User: A methionine in a target loop lies against aromatic side chains of my nanobody. The target is a DUF3791 domain-containing protein from Coriobacteriia.

Target: MGFLTGWCNEQTGCEGDYMAQSKNDAIFFVVWLLNHVAREWGKSTAETYRLLESVDIVSGYLYPSYDVLHAMGREALVEDVTLLARKRGLSV

Starting nanobody: AVQLQASGGGFVQPGGSLRLSCAASGFTREFKLSGWFRQAPGKEREFVSYIRWDGDSTYYADSVKGRFTISRDNSKNTVYLQMNSLRAEDTATYYCAKLLEYPSGGYYSYYSYWGQGTQVTVSS

In silico complex, binder last:
């Protein structure tokens, strides 16, 4: 499903194996990031997930933006997620 | 389609300065985040700096803090990286990336774009 990917078919996007590999990498990244955000907030990972998803950050931001976000450093990512959560009304 | 053009690379001696630019063209929406990354041959791509549009927060990798400054123009279509006190270790291809935030039906969609690299070589 590559948007503007250049080596994939423009109308159908990238097929199966690329999508499956990208999905697995994104899941690992999101779990890794959730653990670090949780540590910063002093909360369990489960509670951190519920808070972030209550304002659509996991599904609506982390996964769709994986390509850029996973290349960023840990401290930058934790602050980015925290600032977005605060902007969306969470007390964190 | 959105296209990113990174420019401003070159050859410079240690201690010198360069200013990189990342210009967006085509139909664009507001940027959520704009960042600079670099990759030297045989190494993994490394985060350098980012700037957020919705809060104007900036972040820097430890290796560049105090030497590099990220900024943007008022139109929000160009992002700059001022690189001072350059070292041989800064030699790399520098890439810009942007996340666009697109409102749709009461939600937000995000799209990522990468520019072509611009070469920075720091050597005597």
């Amino acid at each position: 499903m590559g948007f503007l990917t250049g080596w994939c078919n423009e109308q159908t996007g990238c097929e199966g194996d690329y999508m499956a590999q990208s999905k697995n990498d994104a899941i690992f990244f999101v779990v890794w990031l959730l653990n670090h955000v949780a540590r910063e907030w002093g909360k369990s990972t489960a509670e951190t997930y519920r808070l972030l998803e209550s304002v659509d950050i996991v599904s609506g931001y982390l996964y769709p933006s994986y390509d850029v976000l996973h290349a960023m450093g840990r401290e930058a990512l934790v602050e980015d997620v925290t600032l977005l959560a605060r902007k969306r009304g969470l007390s964190v | 389609a959105v296209q990113l053009q990174a420019s401003g690379g070159g050859f410079v001696q240690p201690g010198g300065s360069l200013r990189l630019s990342c210009a967006a063209s085509g139909f664009t929406r507001e940027f959520k985040l704009s960042g600079w990354f670099r990759q030297a041959p045989g190494k993994e791509r490394e985060f350098v700096s980012y700037i957020r549009w919705d809060g104007d927060s900036t972040y820097y990798a430890d290796s560049v803090k105090g030497r590099f400054t990220i900024s943007r123009d008022n139109s929000k279509n160009t992002v700059y990286l001022q690189m001072n006190s350059l070292r041989a270790e800064d030699t790399a291809t520098y890439y810009c990336a942007k996340l666009l935030e697109y409102p749709s039906g009461g939600y937000y969609s995000y799209y990522s774009y990468w520019g072509q690299g611009t070469q920075v070589t720091v050597s005597s």

Advisor: Every complex here is modelled, and every outcome is computed rather than measured. Numbering runs sequentially along each chain, without an antibody scheme. Each variant is built on, and compared with, the best design so far, called the reference.

User: If we make L99I in the binder's CDR3, do we lose affinity?

Advisor: No, a large gain is predicted. Leucine rests against target S65 and V68; isoleucine keeps both and also reaches Y61 and L69. Its earlier branching probably fits this largely nonpolar patch better. L99I carries forward.

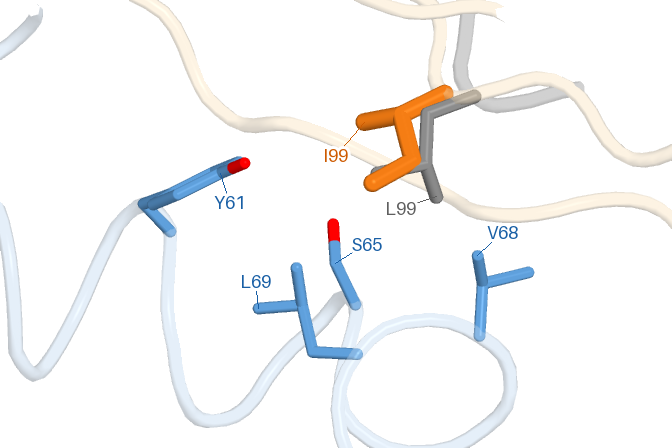
L99I beside target Y61, S65, V68 and L69, with the old side chain gray, the new orange and target residues blue. These views use one predicted model apiece and draw its polar contacts as dashes; some don't hold up in repeat predictions, and the text doesn't count them.

User: Is Y110R in CDR3 harmful or helpful?

Advisor: Very harmful, the predictions suggest. Tyrosine lies against target Y61 and hydrogen-bonds to R88, while its backbone bonds to G60 and S65. The variant has no reliable placement, though arginine might be repelled by target R88.

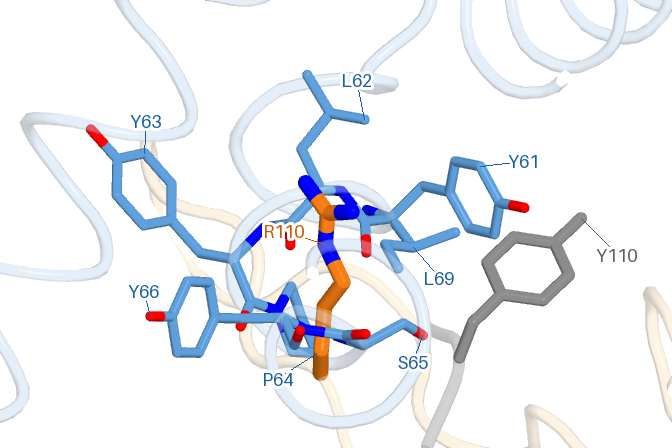
Y110R overlaid on the reference pose, near target Y61, P64 and S65.

User: Does W53D+Y111K hurt or help binding?

Advisor: It is predicted to help. In CDR2, W53 has no stable contact, whereas D53 forms a salt bridge with target K87. In CDR3, Y111 only grazes target P64 and S65, and K111 makes no lasting contact. The bridge is a plausible cause, but neither replacement is tested alone. Both join the reference.

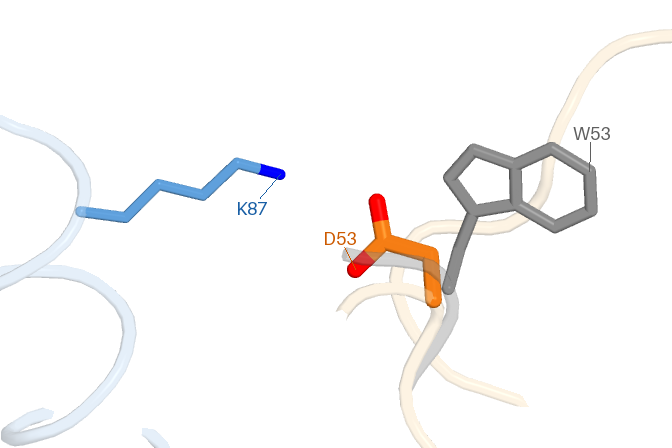
W53D beside target K87.

User: Is L33R+R52G better, worse or the same as the reference?

Advisor: Far worse, as modelled. In CDR1, position 33 leaves target M72 for Y61 and D80. In CDR2, glycine gives up R52's bonds to target D80 and its contact with L83. Binder K32 also loses its D80 bridge, so R33 seems to displace existing partners.

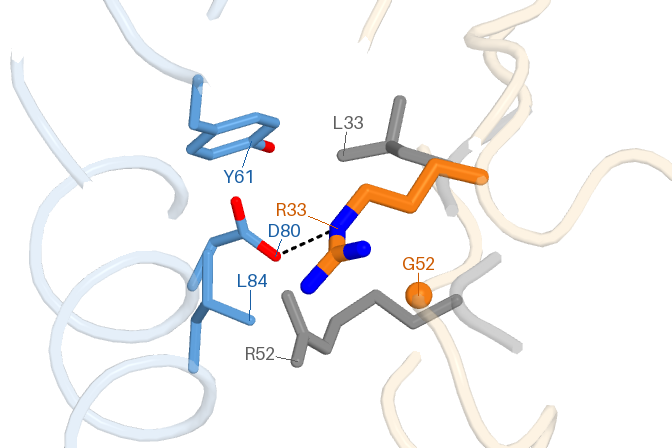
L33R+R52G near target Y61, D80 and L84, with the old binder overlaid on the new pose.

User: If we swap in S112R, does the binder hold on any differently?

Advisor: Yes, its predicted hold weakens greatly. This CDR3 serine sits against target V68. Arginine keeps that contact and bridges to D67, but binder Y50, Y59 and W114 each lose some packing. Despite gains elsewhere, the bulk may shift the binder unfavorably.

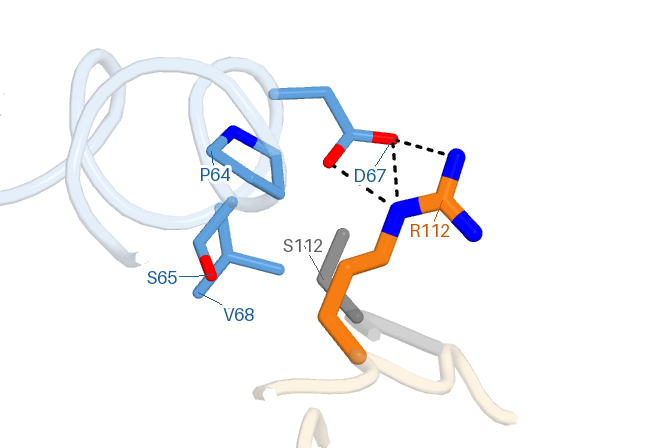
S112R near target D67 and V68.

User: Would L33D likely compromise the hold?

Advisor: Yes, a severe loss is expected. Leucine touches target M72, while the aspartate variant cannot be placed with confidence. A negative charge probably sits poorly between that methionine and the target's acidic D80.

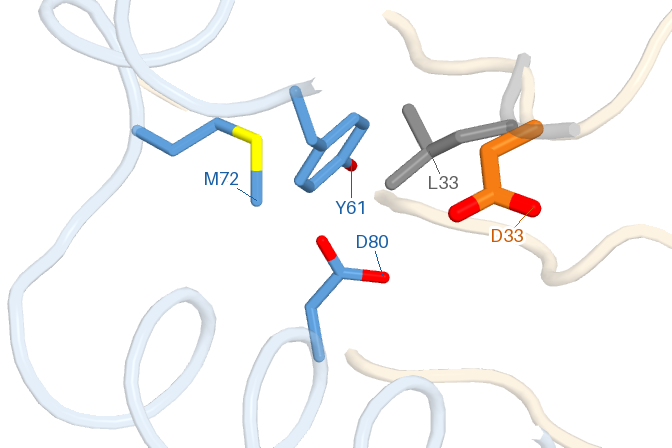
L33D overlaid on the reference pose, near target Y61, M72 and D80.

User: If we make K32L in CDR1, do we lose affinity?

Advisor: No, predicted affinity is about the same. Leucine still touches target Y61 and L84 but lacks lysine's hydrogen bond to Y61 and bridge to D80. Binder D53 loses its bridge too, while E101 gains one to target R88, perhaps compensating. The reference keeps K32.

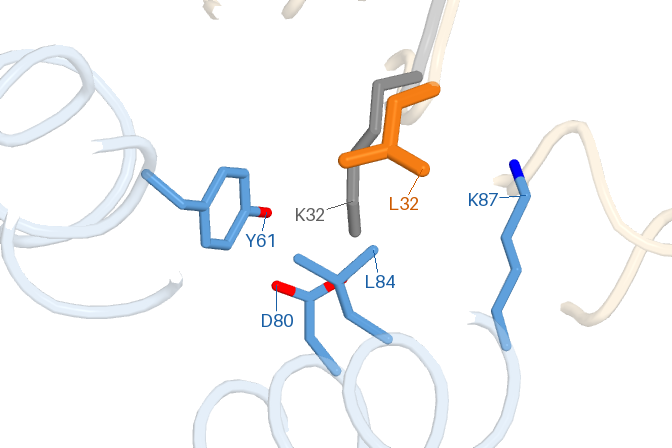
K32L among target Y61, D80, L84 and K87.

User: Is Y50W in CDR2 harmful or helpful?

Advisor: Neither, going by the prediction. Both rings touch target M72 and D80 and hydrogen-bond to A76's backbone, so tryptophan appears to do much the same job. Y50 stays.

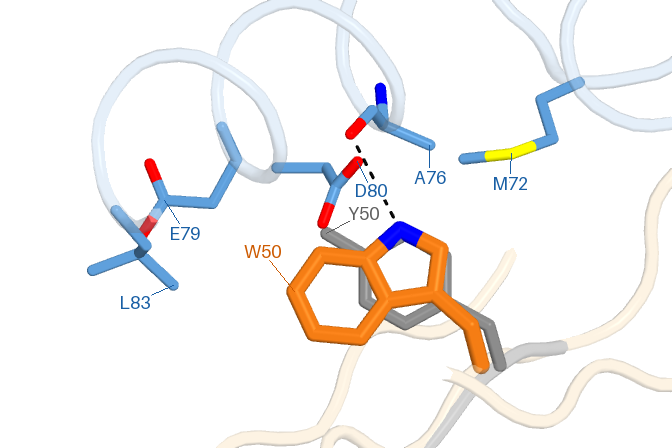
Y50W near target M72, A76, E79 and D80.

User: Say whether Y59V+Y110I hurts or helps binding.

Advisor: It hurts predicted binding badly. In the reference, CDR2's Y59 lies along target E75, A76 and E79, and Y110 engages target Y61 and R88. With both rings gone, no trustworthy pose emerges, and the blame cannot be divided.

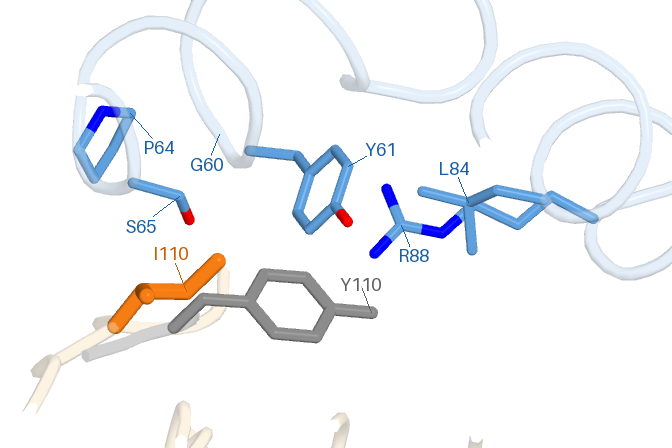
Y110I near target G60, Y61 and R88.

User: Is Y107G+S109Y in CDR3 better, worse or the same?

Advisor: About the same, as computed. Glycine drops Y107's contacts with target V55, D56 and R88, while position 109 merely brushes target G60 either way. Binder E101 and Y108 pick up R88, possibly offsetting the loss. Neither replacement is kept.

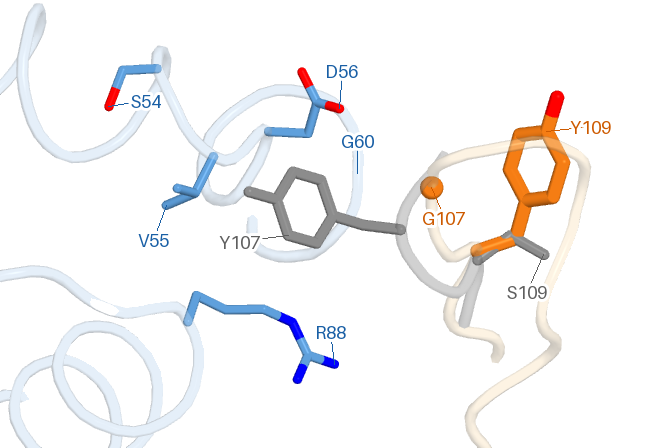
Y107G+S109Y near target V55, D56, G60 and R88.

User: With Y59K swapped in, does the hold change?

Advisor: Yes, it is predicted to loosen. Lysine still touches target E75, A76 and E79 and adds a bridge to E79, but binder Y50 loses its bond to A76's backbone. Complementary charge seems an incomplete substitute for the broad ring.

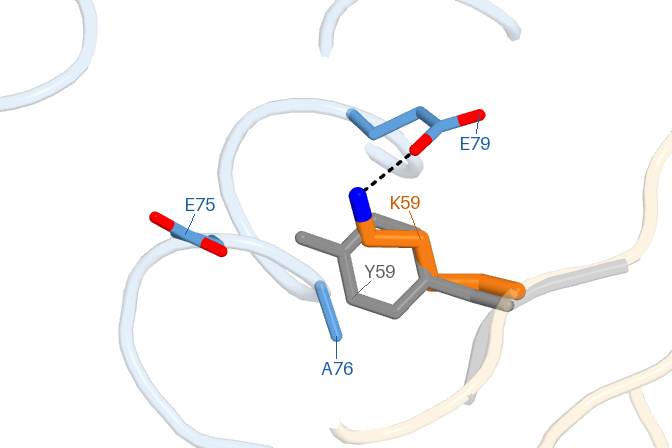
Y59K beside target E75, A76 and E79.

User: Would R52K+S57D in CDR2 compromise the hold?

Advisor: Yes, heavily, in the prediction. Lysine keeps the bridge to target D80 but loses arginine's bond to that residue's backbone and its contact with L83. S57 skims target L83, whereas D57 finds no steady partner. Binder Y50's bond to target A76 also goes. Arginine's broader head may matter, though the added acid could contribute.

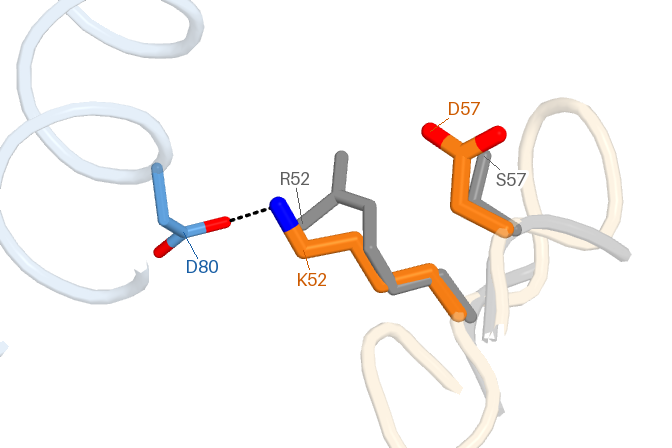
R52K+S57D near target D80, with the old binder overlaid on the new pose.

User: If we make Y59A, do we lose affinity?

Advisor: Yes, predicted affinity falls sharply. Alanine hardly reaches target A76 and E79 and misses E75. Since lysine costs less, covering this stretch of helix probably matters.

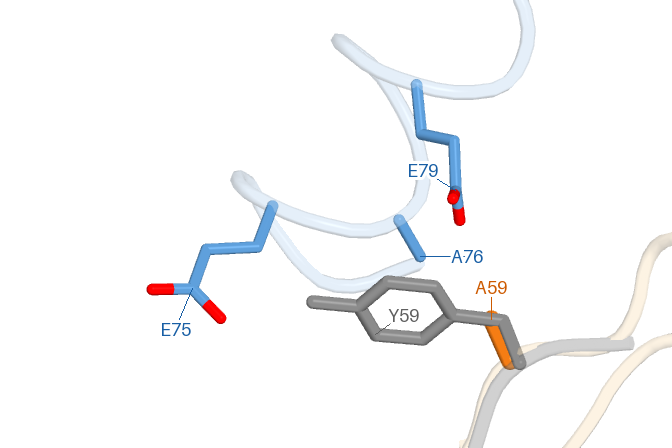
Y59A beside target E75, A76 and E79.

User: Is K32W+Y59R harmful or helpful?

Advisor: Harmful, by the prediction. Tryptophan trades the bridge to target D80 for a hydrogen bond and extends to L83 and K87. Arginine bridges to target E79 but no longer lies along E75 and E79. That echoes Y59K, although tryptophan's own effect is unknown.

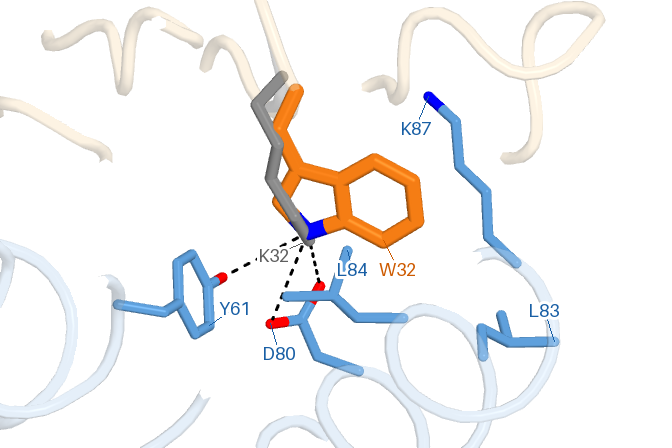
K32W among target Y61, D80, L83, L84 and K87.

User: Does L33N+Y107F hurt or help?

Advisor: It is expected to hurt greatly. Asparagine leaves target M72 to hydrogen-bond with Y61, and neighboring binder K32 loses its bridge to target D80. Phenylalanine retains target V55 and D56 but not R88. Polarity at 33 is a suspect, given L33D, but is not isolated here.

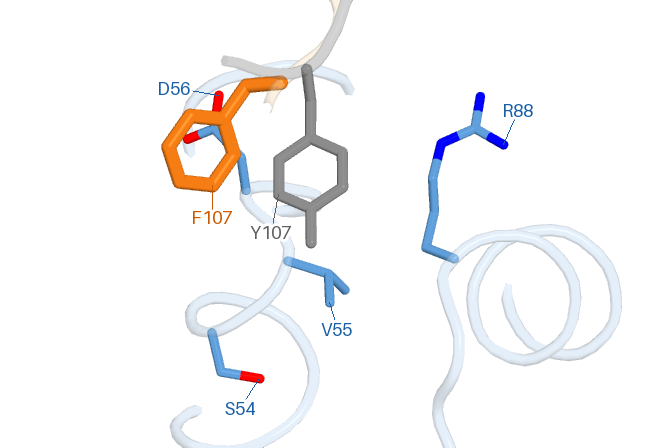
Y107F near target V55, D56 and R88.

User: Is K32Y better, worse or the same as the reference?

Advisor: Better, as modelled. Tyrosine keeps lysine's packing against target Y61 and L84, and replaces the D80 bridge with packing and a hydrogen bond. Binder E101 gains bridges to target K87 and R88, though L33 leaves target M72. A ring with a polar tip may suit this mixed surface better than leucine does. K32Y is kept.

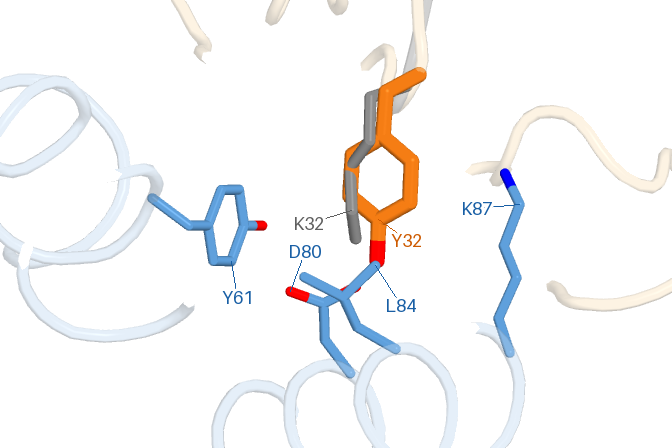
K32Y among target Y61, D80, L84 and K87.

User: Which design is best overall?

Advisor: K32Y+W53D+L99I+Y111K, predicted to bind far better than the start, with a confidently modelled interface.

Final sequence: AVQLQASGGGFVQPGGSLRLSCAASGFTREFYLSGWFRQAPGKEREFVSYIRDDGDSTYYADSVKGRFTISRDNSKNTVYLQMNSLRAEDTATYYCAKILEYPSGGYYSYKSYWGQGTQVTVSS

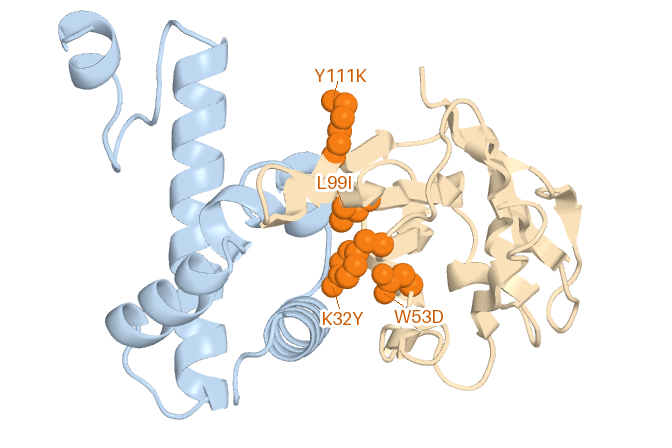
The final complex, with the target pale blue, the binder pale orange and side chains changed from the start as orange spheres.

User: What does this target want from a binder?

Advisor: The predictions favor nonpolar cover over target V68, L69 and M72, supplied by binder I99 and the unvaried framework residues F37, F47 and W114. They favor tyrosine at binder positions 32 and 110, around target Y61, and at 59, along target E75 to E79. Position 50 accepts tyrosine or tryptophan. The favored design also pairs binder R52 with target D80, and acidic D53 and E101 with the target's K87 and R88 patch, though no variant isolates those pairings.

They argue against charged or polar side chains at binder position 33, most directly aspartate, against arginine at 112, and against giving up the rings at 59 or 110. A new salt bridge is no assurance of a predicted gain when existing packing is lost.